Variants of a minibinder against Endonuclease V

An arginine stands out from a helix of Endonuclease V, with further basic residues on one side and a hydrophobic patch on the other. An 88-residue minibinder lies across this surface. Every structure and outcome here is a model's prediction, plausible but untested by experiment.

Target sequence: MTRINVGIPPADLVNQHLIAEHREIKRIPNCIAKGKYNMEGIPDKFKLGTGHVKFFYNKLLYLKNRYTSLYNECIKRGFNVQNYIGAWDNVPQELMNDYKVEPNDIVIIKKRIDERRPKTKN

Starting binder: NEEEEKERYEELIKELREDIRHLRRLLRRRRERRRRGEPTSKKEDREIERVLKQMHRLVDRIEKSDSVDFDKSEGFFDQSDDLIFLAR

Co-folded model of the target and the binder:
């Protein structure tokens, strides 16, 4: 499953959520670069579940900037991760848009982060 | 064909499982050496780095596979993420 914790600074993520999002976020540009996508039914608003990933199909600049922040935080914590910034090299430029995180988006994602808190300390 | 892609995907999962098991053993030995105050092993540290790199490649290949089932693969991705944390 792919979860983009919009609006949450990477420094505020527990290790498990940080490492997972760093790996998952590049799936979106990878799929687009392969042509494995369509633009029908893009949600108007951020949501979880069905449509979560599709919401980001035309917001790839937001994802690229967020990826950089996730990667930098992983390195700061000493994690041995690969740099996947190259996933954004071959995406259509018309999809490289920013996105302004709304307060309700943060409410939604904070609830999911709390529901998914790992039981062990990180 | 579809069946061949599924077999290749399952072989990648098997290889990832083996790398996870191997890396976990190496990291446990490193942690025990550190806890006892014993000298670092450059040879084992190089092996840890090699297996980490291979694990990263396998995870990336699995995620890009046309046969990927993210629900079924999530447990292995979680285990690989745990090892990234432990390898610190």
């Amino acid at each position: 499953m792919t979860r983009i914790n919009v609006g949450i600074p990477p420094a505020d993520l527990v290790n498990q959520h940080l490492i997972a999002e760093h790996r998952e976020i590049k799936r979106i540009p990878n799929c687009i670069a392969k042509g494995k996508y369509n633009m029908e039914g893009i949600p108007d608003k951020f949501k979880l579940g069905t449509g979560h990933v599709k919401f980001f199909y035309n917001k790839l600049l937001y994802l690229k900037n967020r990826y950089t922040s996730l990667y930098n935080e992983c390195i700061k914590r000493g994690f041995n991760v690969q740099n996947y910034i190259g996933a954004w090299d071959n995406v259509p430029q018309e999809l490289m848009n920013d996105y302004k995180v709304e307060p309700n988006d943060i409410v939604i994602i904070k609830k999911r982060i709390d529901e998914r808190r790992p039981k062990t300390k990180n | 064909n579809e069946e061949e892609e599924k077999e290749r995907y399952e072989e990648l999962i098997k290889e990832l499982r083996e790398d996870i098991r191997h890396l976990r053993r190496l990291l446990r030995r490193r942690r025990e050496r550190r806890r006892r105050g014993e000298p670092t092993s450059k040879k084992e540290d190089r092996e840890i780095e090699r297996v980490l790199k291979q694990m990263h490649r396998l995870v990336d290949r699995i995620e890009k596979s046309d046969s990927v089932d993210f629900d079924k693969s999530e447990g292995f991705f979680d285990q690989s993420d745990d090892l990234i944390f432990l390898a610190r």

That arginine is the target's Arg23, and the binder's second and third helices meet over it. Each mutant is compared with the parent sequence, meaning the best design so far.

We begin with binder Asp60 to Val and Phe70 to Tyr. Asp60, on helix 2, grazes target Lys26 and Tyr84, while Phe70, on helix 3, rests against target Arg27. The modelled interaction gets much weaker. No reliable pose emerges, so contacts cannot tell us which swap is responsible.

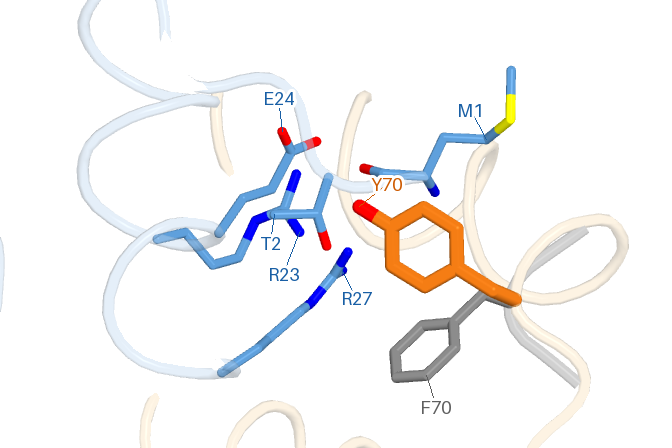
Phe70 to Tyr, overlaid on the parent pose near target Met1 and Arg27, with the old side chain gray, the new one orange and target residues blue. Each close-up shows one of several predicted models, with close polar atoms joined by dashes; the discussion ignores those that don't recur across predictions.

The next mutant changes binder Glu49 to Tyr and Arg88 to Tyr. Glu49, on helix 2, hydrogen bonds to target Asn80; the terminal Arg88 bonds to the backbone of target Arg77 and lies against Gly78 and Phe79. The result is a far weaker modelled interaction, with no dependable placement. Rigid rings may be unable to reproduce the hydrogen bonds these flexible side chains make.

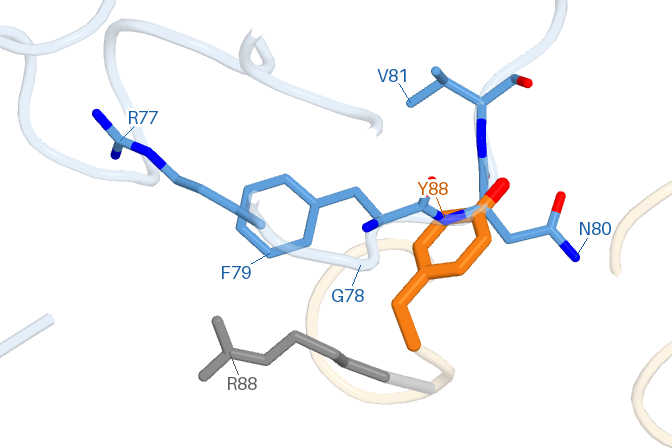
Arg88 to Tyr, overlaid on the parent pose beside target Arg77, Gly78 and Phe79.

Binder Glu63 to Ile comes with Asp66 to Gln. From helix 2, Glu63 forms salt bridges with target Arg23, Lys26 and Arg27, and in the following loop Asp66 pairs with target Lys36. The modelled interaction weakens sharply and the pose becomes uncertain. Removing two acids from opposite a basic surface is the likely cause.

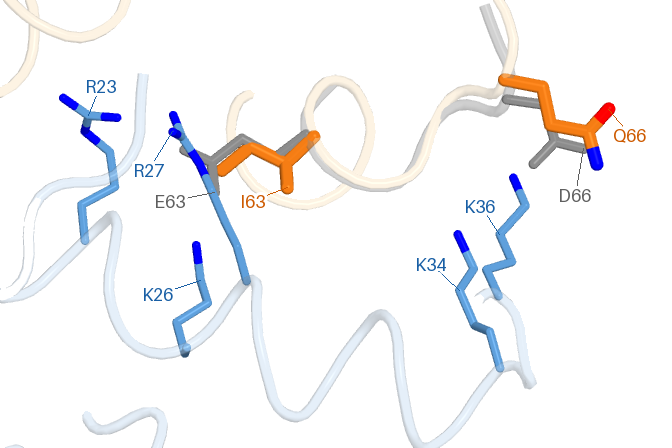
Glu63 to Ile and Asp66 to Gln, overlaid on the parent pose near target Arg23, Lys26, Arg27 and Lys36.

Now take binder Asp66 to Pro and Asp82 to Arg. Asp66 has its bridge to target Lys36, and Asp82, on helix 3, brushes target Gln16. The modelled interaction gets stronger, and this mutant becomes the parent sequence. Pro66 only skims Lys36, and Arg82 has no lasting contact. Binder Glu74 also loses both a hydrogen bond to the backbone of target Met1 and a close approach to target Glu24. A stiffer loop or relief of that repulsion might help, but neither swap can be credited alone.

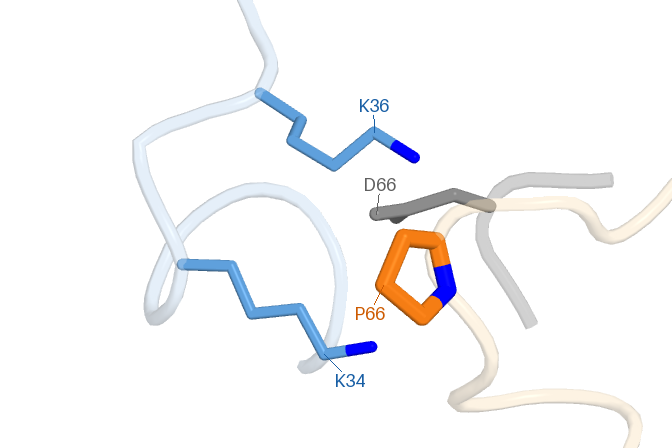
Asp66 to Pro beside target Lys34 and Lys36.

On binder helix 3, Asp71 to Leu is paired with Asp81 to Glu. Asp71 just reaches target Met1, whereas Asp81 sits against target Ile19 and forms a salt bridge with Arg23. This pair greatly weakens the modelled interaction and leaves no trustworthy pose. Glutamate keeps the charge, so the bridge may depend on side-chain length, though the leucine could also be at fault.

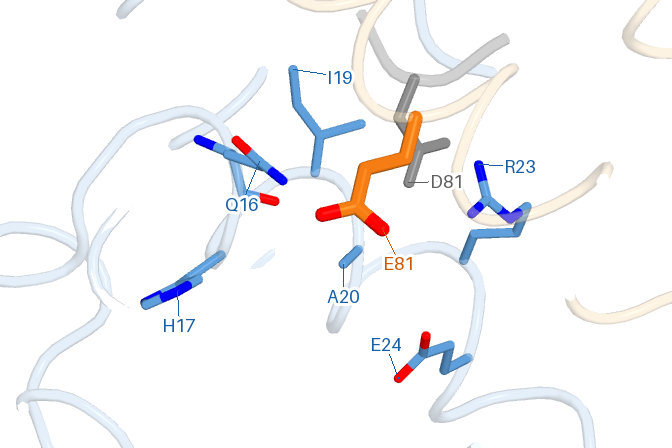
Asp81 to Glu among target Gln16, Ile19 and Arg23.

Another mutant carries binder Val59 to Glu and Asp71 to Ile. Val59, on helix 2, leans on target Arg23, and Asp71 is at the fringe by target Met1. The modelled interaction comes out much weaker. Glu59 hardly meets Arg23, and Ile71 only grazes target Met1, Thr2 and Val53. An added acid gains no salt bridge here, and it probably costs useful packing.

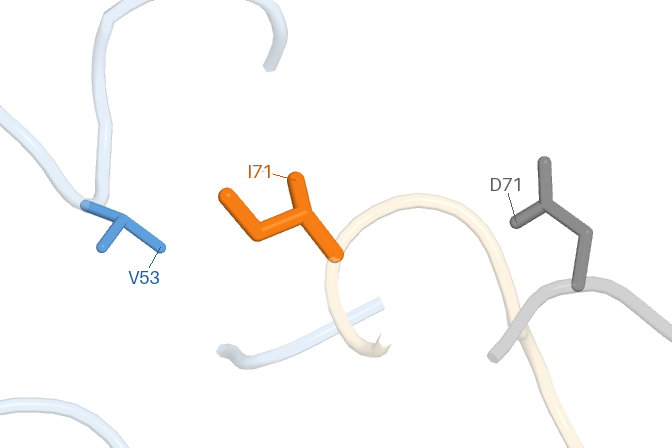
Asp71 to Ile near target Val53, with the parent binder overlaid on the new pose.

At the binder's C-terminal end come Ile84 to Tyr and Arg88 to Gln. Ile84 nestles among target Ile19, Phe79 and Val81, while Arg88 holds the backbone of target Arg77. There is a large drop in the strength of the modelled interaction, and no clear pose. Tyrosine may be too bulky for the hydrophobic patch, and glutamine too short to reach that backbone.

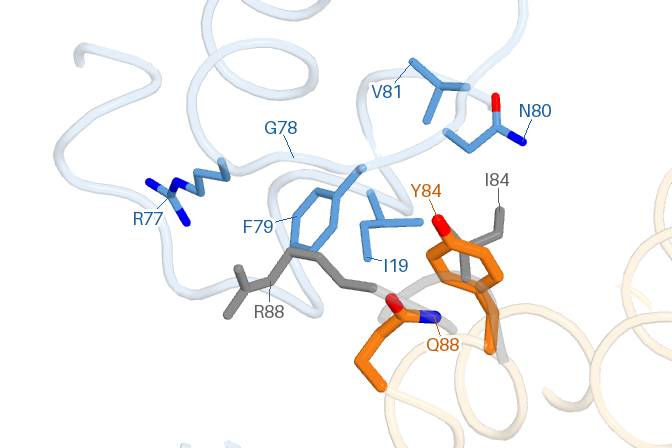
Ile84 to Tyr and Arg88 to Gln with target Ile19, Arg77, Phe79 and Val81.

Back on binder helix 2, the swaps are Leu52 to Ser and Glu63 to Gln. Leu52 covers target Asn80, and Glu63 faces the three basic residues. The modelled interaction is far weaker, with the binder's position unresolved. Glutamine keeps roughly the shape of glutamate without its charge, which suggests the salt bridges matter, although the small serine may lose packing too.

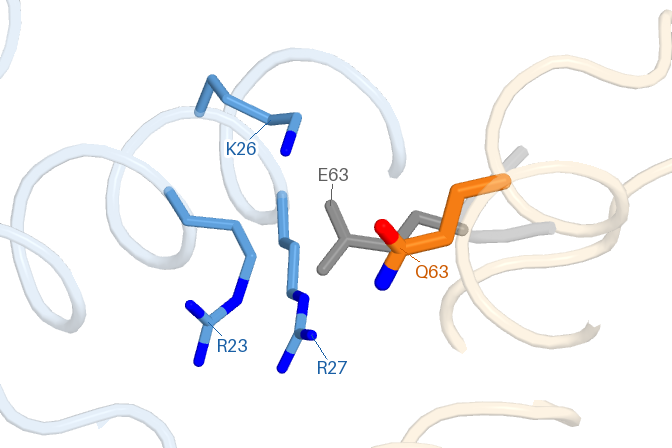
Glu63 to Gln facing target Arg23, Lys26 and Arg27.

Binder Lys64 to Arg accompanies Asp81 to Ala. The backbone of Lys64 hydrogen bonds to target Lys34, and Asp81 pairs with target Arg23. Together the swaps make the modelled interaction much weaker, and no convincing pose remains. Alanine is the likelier culprit, since it cannot form a salt bridge, whereas arginine could keep a backbone bond.

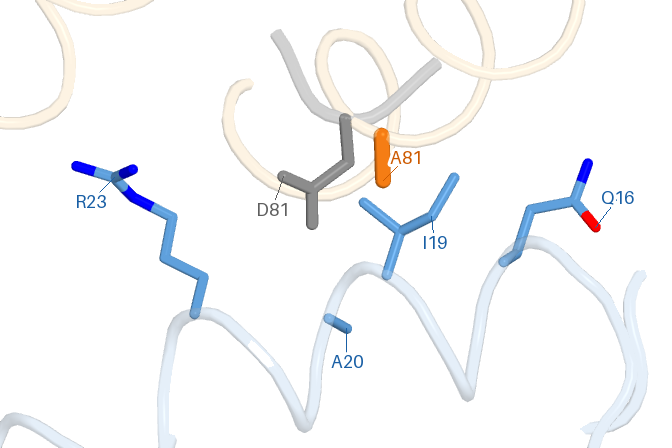
Asp81 to Ala near target Ile19, Ala20 and Arg23.

Consider binder Arg82 to Glu with Phe85 to Ile, both on helix 3. Arg82 has no regular partner, and Phe85 lies against target Asn15 and Phe79. The modelled interaction strengthens, so both swaps join Pro66 in the parent sequence. Ile85 keeps the ring's partners and adds target Gln16 and Ile19, while Glu82 stays unengaged. A better fit of the branched side chain is plausible, though the charge reversal could also help near a basic target.

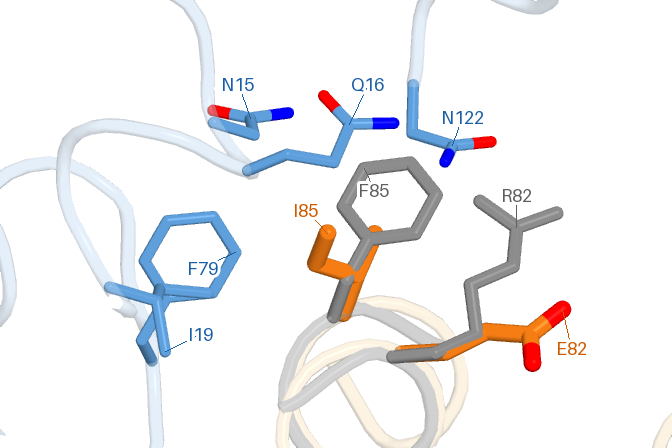
Phe85 to Ile and Arg82 to Glu with target Asn15, Gln16, Ile19 and Phe79.

Two binder neighbours change next, Glu63 to Ile and Lys64 to Tyr. Glu63 bridges the basic cluster, and Lys64 offers its backbone to target Lys34. The modelled interaction loses a great deal of strength. Ile63 still contacts target Arg23 and Arg27, and Tyr64 lies along Lys26, Arg27 and Asn30, hydrogen bonding to the last. The salt bridges are gone, however, and binder Ile84 leaves target Val81. Extra packing apparently cannot replace the charge pairing.

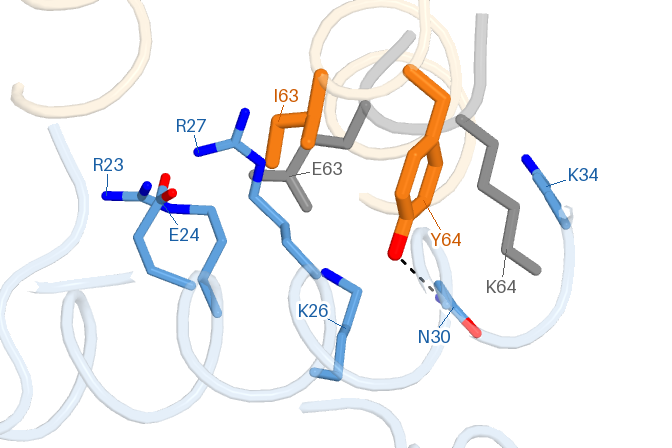
Glu63 to Ile and Lys64 to Tyr along target Arg23, Lys26, Arg27 and Asn30.

Binder Phe70 to Asp and Arg88 to Trp replace the ring on target Arg27 and the side chain bonded to target Arg77. A much weaker modelled interaction follows. Asp70 merely brushes target Met1, and Trp88 spreads over Ile19, Phe79, Asn80 and Val81. The binder shifts: its Glu74 gains a salt bridge to target Arg112, but its Leu52 and His56 let go of Asn80. The large indole may win its contacts at the expense of those on helix 2.

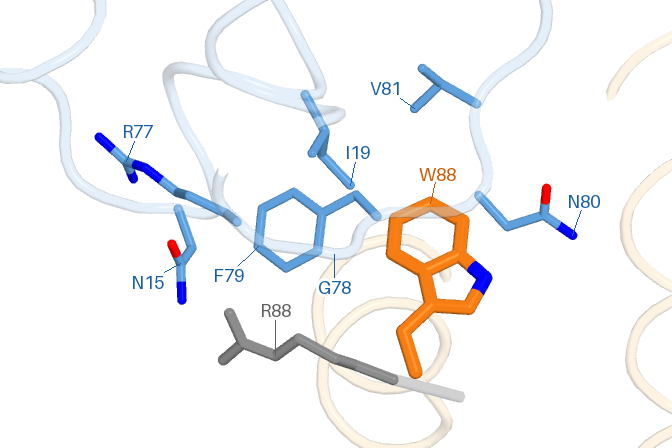
Arg88 to Trp against target Ile19, Phe79, Asn80 and Val81.

Binder Arg21 to Glu is combined with Asp60 to Asn. Arg21, on helix 1, makes no consistent contact, and in this parent Asp60 rests on target Tyr84. The modelled interaction is essentially unchanged, and the parent sequence stays. Glu21 likewise finds no partner, and Asn60 lightly touches target Lys26, Asn30 and Tyr84. Neither original charge seems essential.

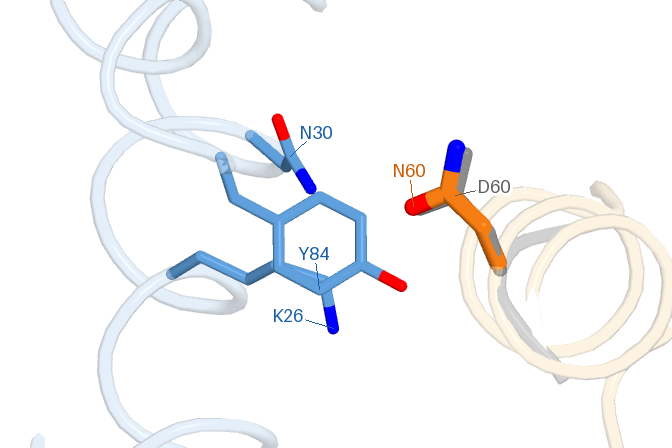
Asp60 to Asn near target Lys26, Asn30 and Tyr84.

Then come binder His56 to Gln and Glu63 to Tyr. His56 hydrogen bonds to the backbone and side chain of target Asn80 and lies against Gln82, while Glu63 makes its three salt bridges. The modelled interaction becomes far weaker, without a well-defined pose. That fits the other mutants lacking this acid, though losing the histidine may contribute.

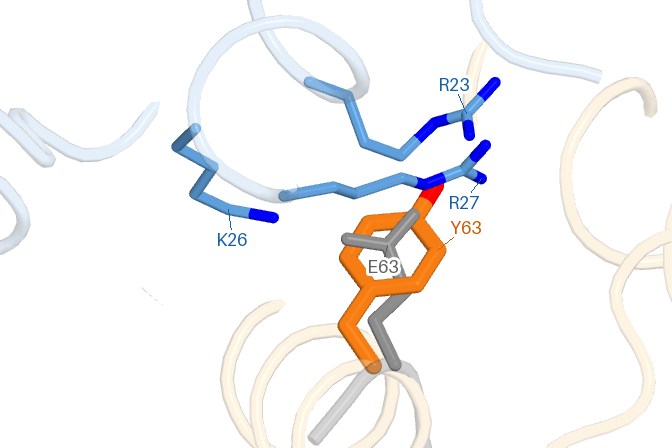
Glu63 to Tyr, overlaid on the parent pose by target Arg23, Lys26 and Arg27.

Binder Ser65 to Glu, in the loop, goes with Glu74 to His, on helix 3. The old residues only skim target Lys34 and Met1, respectively. The strength of the modelled interaction holds about level, and neither swap is kept. Glu65 still only grazes Lys34 and His74 has no stable contact, so both positions look peripheral.

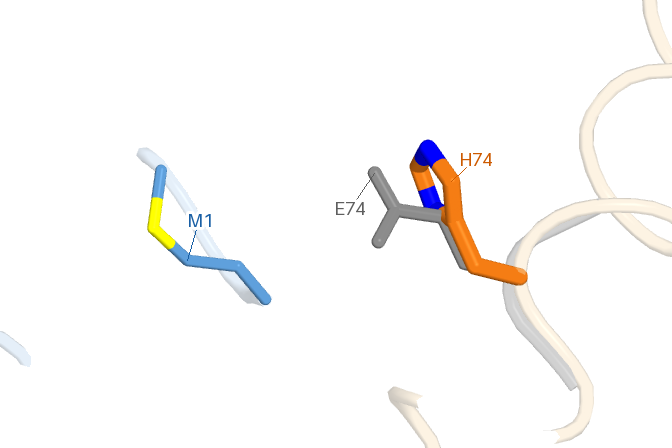
Glu74 to His near target Met1.

Binder Phe70 to Asp returns, now with Arg88 to Pro. In the parent, Phe70 meets target Arg27, and Arg88 runs along target Arg77, Gly78 and Phe79. The modelled interaction weakens greatly. Asp70 finds no partner and Pro88 retains only Phe79; binder His56 also loses its bond to the side chain of target Asn80, and binder Ile84 its contact with Val81. Proline cannot donate arginine's hydrogen bond, but both Asp70 mutants fare badly, so the missing ring may matter as well.

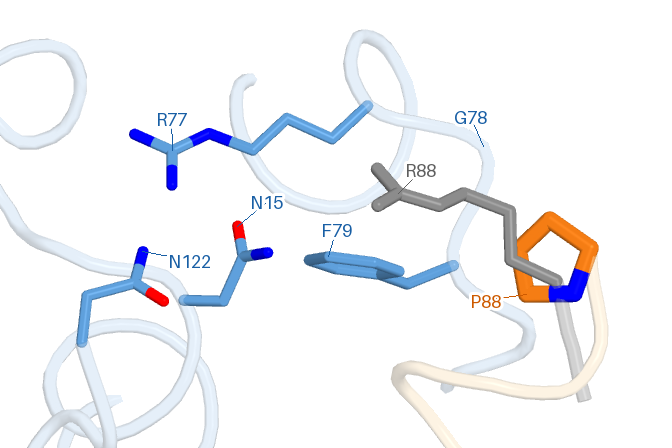
Arg88 to Pro beside target Arg77, Gly78 and Phe79.

The best design overall carries Asp66 to Pro, Asp82 to Glu and Phe85 to Ile. Its modelled interaction is much stronger than that of the starting binder, and its interface is predicted with confidence.

Final binder: NEEEEKERYEELIKELREDIRHLRRLLRRRRERRRRGEPTSKKEDREIERVLKQMHRLVDRIEKSPSVDFDKSEGFFDQSDELIILAR

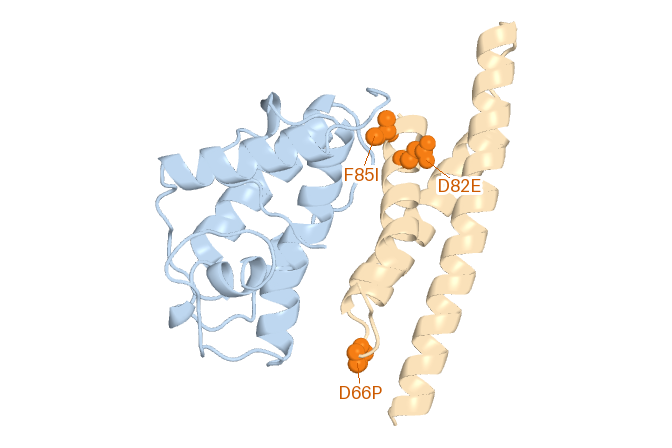
The final complex, with the target pale blue, the binder pale orange and side chains that differ from the start as orange spheres.

The predictions favor a binder that meets the target's basic helix with well-placed acids: Glu63 for target Arg23, Lys26 and Arg27, and the short Asp81 for Arg23. Around them, binder Val59, Phe77 and Phe70 supply nonpolar packing against the arginines. The target's hydrophobic patch around Ile19 and Phe79 appears to suit branched aliphatic side chains, as in binder Ile84 and Ile85. Binder Glu49, Leu52 and His56 hold target Asn80 through hydrogen bonds and packing, and Arg88 provides a long donor for the backbone of target Arg77. Proline is accommodated at binder position 66, and positions 21, 60, 65, 74 and 82 seem to allow some freedom.

Because the swaps come in pairs, blame for any one is an inference. Still, the predictions argue against neutralizing binder Glu63, lengthening or removing the acid at 81, putting acids at 59 or 70, placing a large ring at 84, or trading Arg88 for an aromatic or shorter side chain.